# Side-chain swaps in a nanobody against a zinc ribbon protein

The target was a TFIIB-type zinc ribbon-containing protein from Priestia.

Target sequence: MTNQQVIQQQFLDKFLDFILVKCPNCELCARVVKLDKKLSGSTHSCTCPHCGYLDVTNADSQGPLELSEAVDPFFQLPLYLETICPERRLWAYNLDHLQYIESYIEVKTCGACFDELSVEHSLPDWVIHKQKEALNEIQRLKDTVFCTFK

Starting nanobody, numbered sequentially along the chain: QVQLQESGGGLVQPGGSLRLSCAASGFTRSILAMGWFRQAPGKEREFVAASRRFSGRTNYADSVKGRFTISTDNAKNTVYLQMNSLNSGDTAVYYCAARNRGGYDVDEPERYDYWGQGTQVTVSS

All structures and binding effects were computed, not measured.

## The CDR3 loop

The first candidate carried D105H, at a binder aspartate with no steady target contact. Introducing it sharply decreased predicted affinity, and no reliable pose emerged. The contacts did not explain the loss, and the starting design remained the current lead.

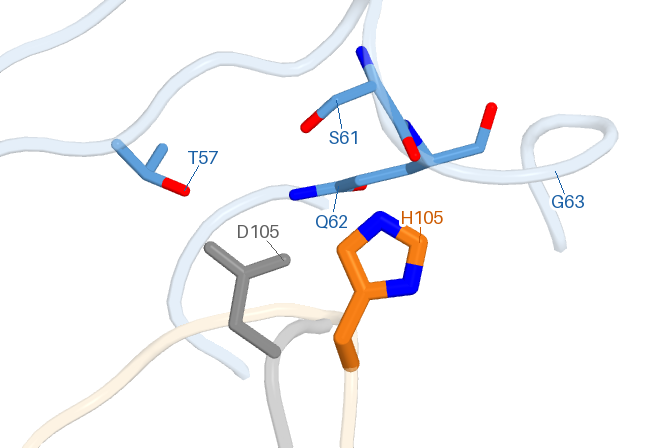
D105H near target Thr57 and Gln62, with the old side chain gray, the new one orange and target residues blue. Throughout, dashed lines are the polar contacts of just the one model drawn; some don't hold up in repeat predictions, and the text doesn't count them.

G102R replaced a glycine whose backbone hydrogen-bonded to target Asp55. With this swap, we saw much looser predicted binding and no dependable pose. There may be little room for a large side chain where the backbone comes so close.

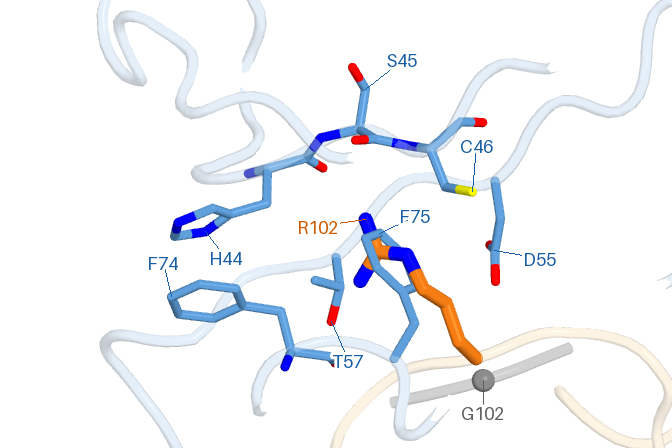
G102R laid onto the earlier pose, near target Asp55, Thr57 and Phe75.

## CDR2 and its neighboring loops

R29Q and R57K together changed arginines that rested against target Asn25 and Glu66, respectively. Set against the current lead, this variant was a much weaker predicted binder. It could not be placed with confidence, and neither swap could be blamed individually.

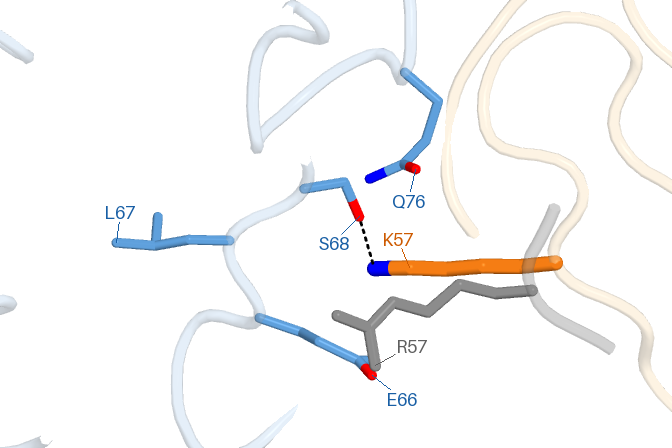
R57K beside target Glu66, Ser68 and Gln76.

S55N altered a serine lying against target Gln76. The modelled interface was likely worse than the current lead's, and its geometry was uncertain. Asparagine's longer, polar side chain may have fitted poorly here.

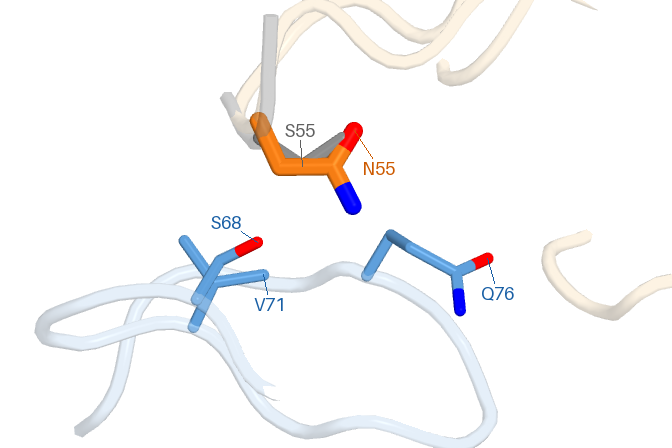
S55N with target Ser68, Val71 and Gln76.

S55P changed the same serine, while its partner G103I replaced a glycine sharing a backbone-to-backbone hydrogen bond with target Phe75. Introducing both greatly decreased predicted affinity and left no convincing pose. Proline restricts the backbone and isoleucine adds bulk, so either could have distorted a loop.

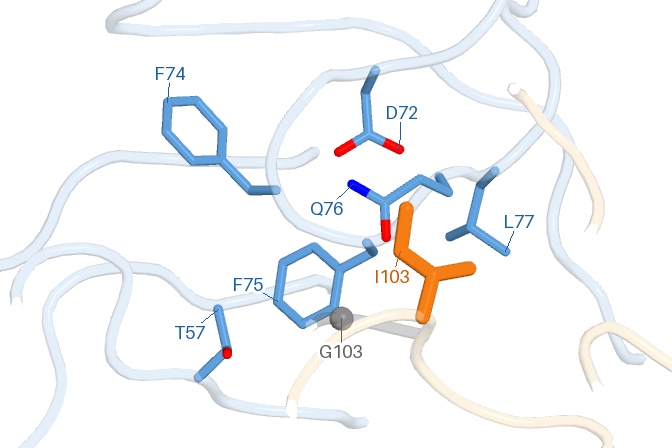
G103I overlaid on the earlier pose, near target Phe74, Phe75 and Gln76.

S55T placed threonine at that serine's position beside target Gln76. Here we saw tighter predicted binding, and the candidate became the current lead. Binder Thr55 still touched the same glutamine. Threonine keeps serine's hydroxyl and adds a methyl group, perhaps giving a snugger fit than asparagine's amide allowed.

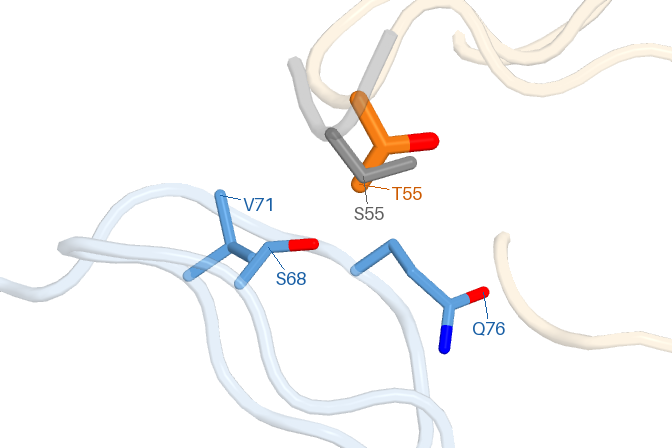
S55T with target Ser68, Val71 and Gln76.

## CDR1 and CDR3

The next candidate combined L32V and Y104F. Binder Leu32 had touched target Pro24 and Leu77. Binder Tyr104 had lain against target Gln62, Leu65 and Glu66, hydrogen-bonding to the backbones of Glu66 and Pro73. The variant was a stronger predicted binder than the current lead, and both swaps were carried forward.

Binder Val32 kept leucine's partners. Binder Phe104 settled among target Thr57, Asn58, Ala59, Gln62 and Phe74, with its backbone hydrogen-bonded to Thr57. Losing the hydroxyl may have freed the ring to move, although neither swap was tested alone.

Elsewhere, binder Thr55 gained contact with target Val71 and a hydrogen bond to Gln76. Binder Arg52 lost its salt bridge to target Glu66 and traded its hydrogen bond with Gln76 for packing, while binder Gly103 lost its bond to target Phe75.

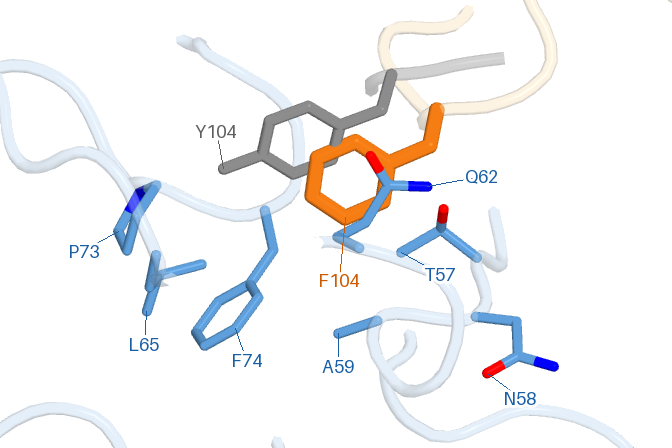
Y104F among target Thr57, Ala59, Gln62 and Phe74.

V32H and N100D changed the valine touching target Pro24 and Leu77, and an asparagine hydrogen-bonded to target Asn25 and Tyr53. The predicted interface was far worse than the current lead's, with no trustworthy pose. A polar ring on a hydrophobic patch, a new negative charge, or both could have been responsible.

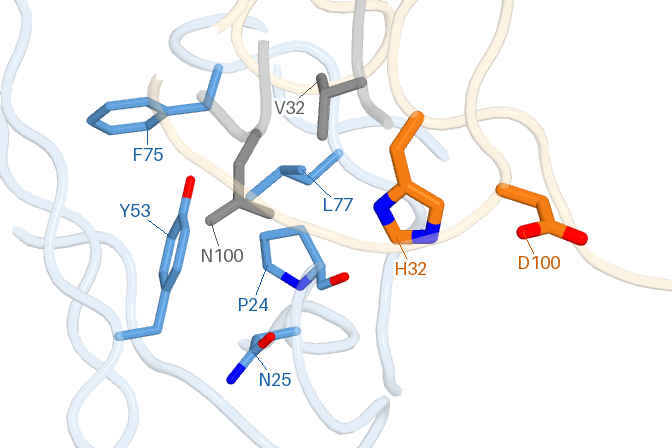
V32H and N100D near target Pro24, Asn25, Tyr53 and Leu77.

R29P removed an arginine that by then formed a salt bridge with target Glu27. Introducing it decreased predicted affinity. The proline only grazed target Pro24. Binder Asn100 stopped packing against target Tyr53 and binder Gly103 lost a hydrogen bond to target Asp55, though binder Arg52 regained one to target Gln76. The missing charge pair or a stiffer loop may explain the decline.

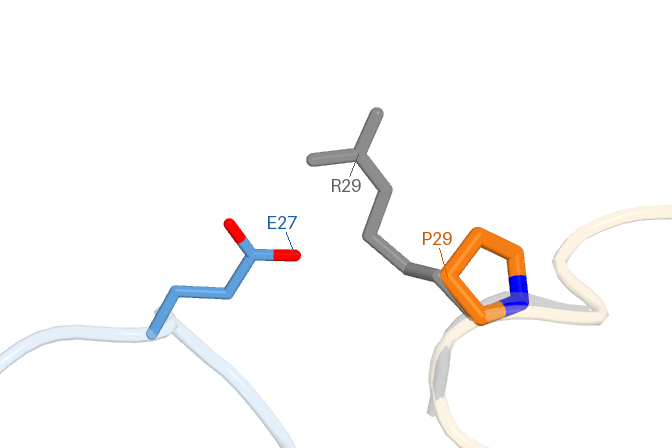
R29P beside target Glu27.

R111K changed an arginine that had paired with target Asp55 at the start but had no steady contact in the current lead. We saw about the same predicted binding, and the swap was not kept. Lysine found no lasting partner either, consistent with a position contributing little.

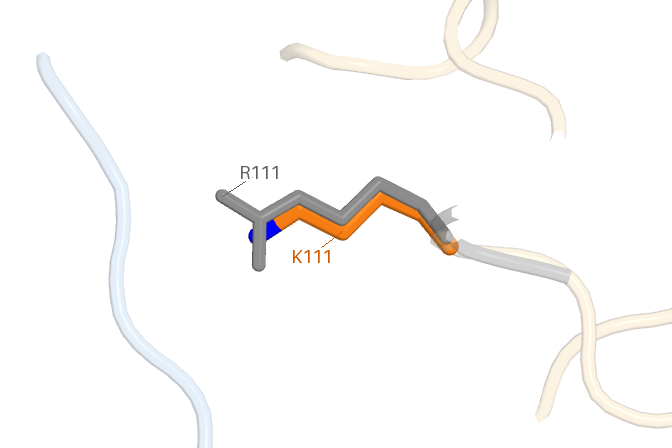
R111K, with no target residue close enough to draw.

## Around target Gln76 and Asp55, and behind the contact surface

R52V and G102I replaced the arginine resting on target Gln76 and a glycine bonded to target Asp55. Against the current lead, this variant was a far weaker predicted binder, without a reliable pose. The result echoed G102R and suggested crowding at binder position 102, though R52V may also have contributed.

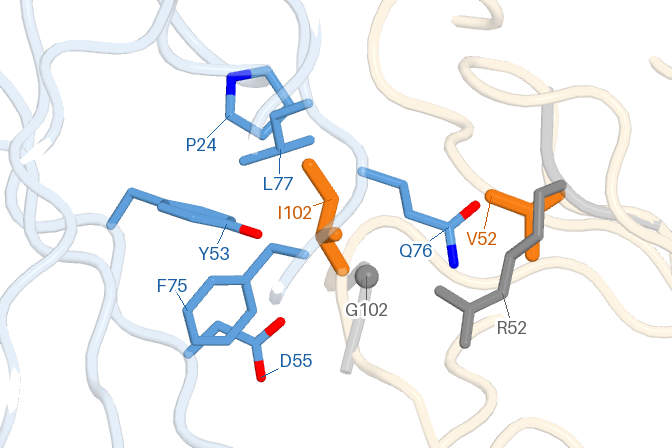
G102I and R52V laid onto the earlier pose, near target Asp55, Phe75 and Gln76.

A33V enlarged a binder alanine that made no consistent target contact. Its modelled interface was likely better, and it became the current lead. Valine made no steady contact either, so direct interactions did not explain the gain. It might have supported the loops from within the nanobody.

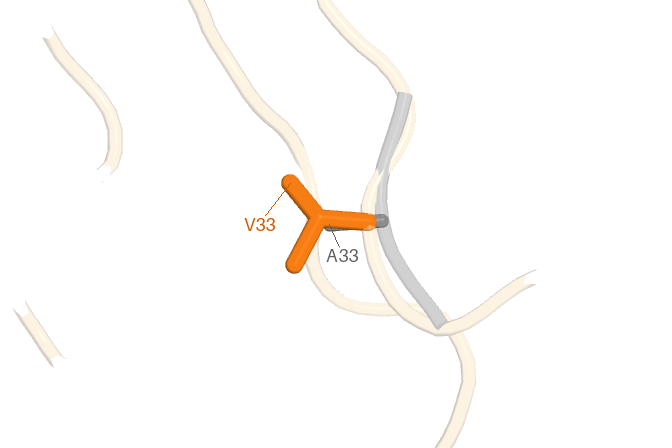
A33V, with no target residue near enough to show.

R52K changed only the arginine lying against target Gln76. Introducing it decreased predicted affinity. Lysine kept both the charge and the contact, which suggested that arginine's broad, flat guanidinium group suited the glutamine better.

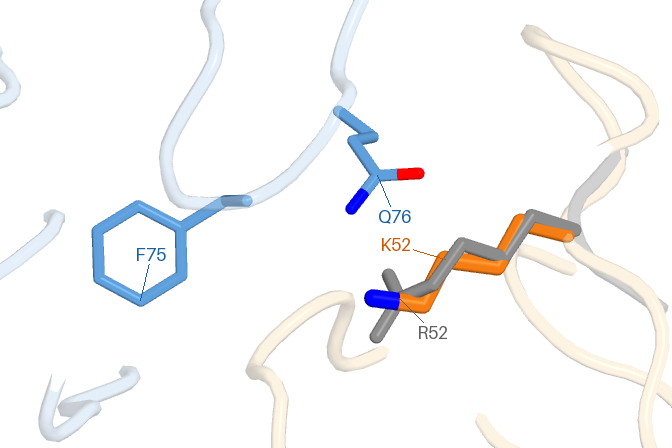
R52K beside target Phe75 and Gln76.

## The binder's aromatic contacts

F104K replaced the ring nestled among target Thr57, Ala59, Gln62 and Phe74. With this swap, we saw far looser predicted binding. The backbone hydrogen bond to target Thr57 survived, but the packing disappeared. A flexible, charged chain was apparently a poor substitute for a flat, hydrophobic ring.

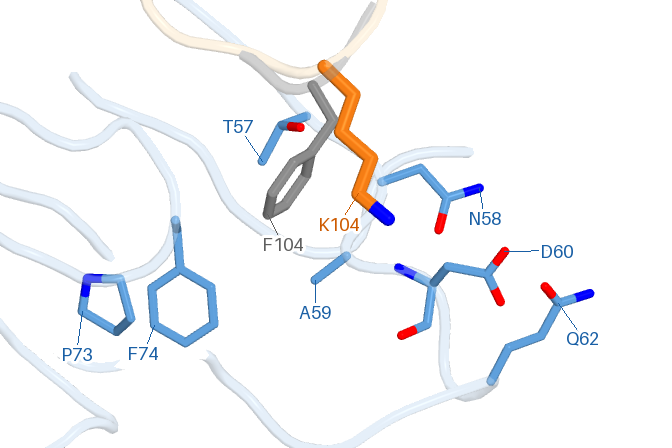
F104K among target Thr57, Ala59, Gln62 and Phe74.

F54I exchanged the phenylalanine resting on target Pro78. The variant was a weaker predicted binder than the current lead. Isoleucine still reached the proline, but aromatic faces often stack well on proline rings, and hydrophobicity alone probably could not match that fit.

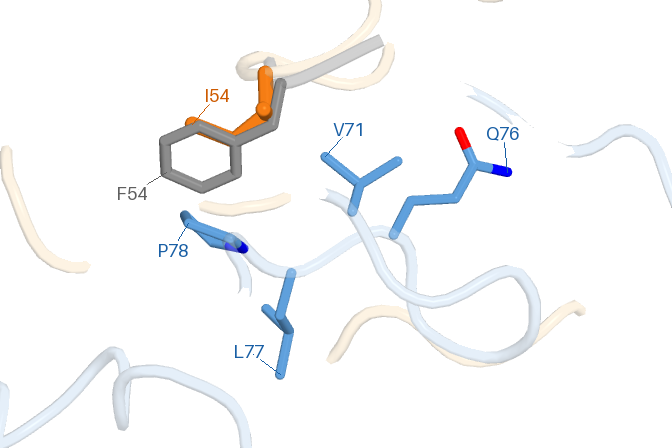
F54I near target Val71, Leu77 and Pro78.

F54Y and R101Y changed that same phenylalanine and an arginine lying against target Asp55. The predicted interface was far worse than the current lead's, and no dependable pose was found. Removing a positive charge near the aspartate may have hurt, but its effect could not be separated from that of the hydroxyl added at binder position 54.

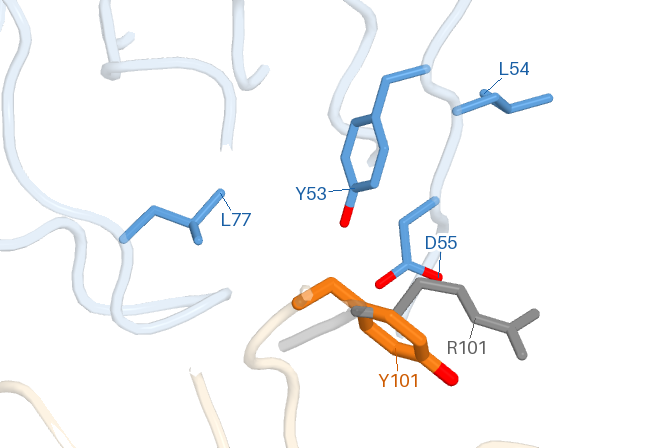
R101Y near target Tyr53, Leu54 and Asp55.

## The whole interface

The best design carried L32V, A33V, S55T and Y104F. It was predicted to bind far better than the starting nanobody, with a confidently modelled interface.

Final sequence: QVQLQESGGGLVQPGGSLRLSCAASGFTRSIVVMGWFRQAPGKEREFVAASRRFTGRTNYADSVKGRFTISTDNAKNTVYLQMNSLNSGDTAVYYCAARNRGGFDVDEPERYDYWGQGTQVTVSS

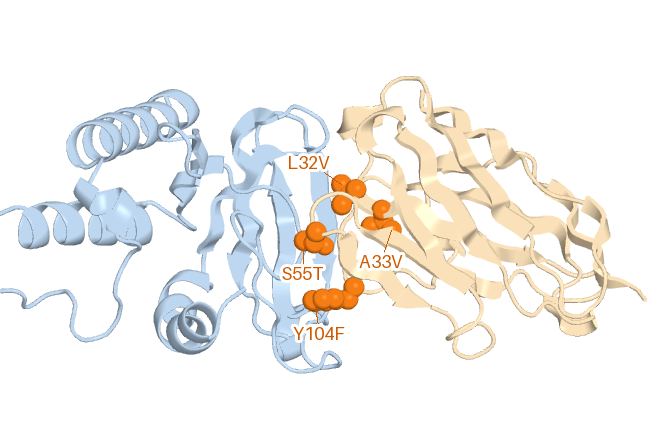
The final complex, with the target pale blue, the binder pale orange and side chains that differ from the start as orange spheres.

The predictions favor a binder whose CDR3 backbone hydrogen-bonds along the target strand bearing Tyr53, Asp55 and Thr57. Binder Asn100, Gly102, Gly103 and Phe104 supply those bonds, with Arg101 resting against target Asp55. Binder positions 102 and 103 appear best left as glycine, and position 104 favors a hydrophobic ring that can reach target Ala59 and Phe74.

In CDR2, the favored binder residues are arginine at 52 and a compact threonine at 55 against target Gln76, with phenylalanine at 54 on target Pro78. Binder Arg57 adds a salt bridge to target Glu66 and a hydrogen bond to Ser68, though it was never changed alone. In CDR1, the predictions favor arginine at 29 near target Asn25 and Glu27, a hydrophobic side chain at 32 against target Pro24 and Leu77, and valine at 33.

They argue against bulk at binder position 102, lysine at 52 or 104, proline at 29, isoleucine at 54 and asparagine at 55. Positions without steady contacts also deserve care: histidine at binder position 105 was predicted to be very costly, while valine at 33 helped.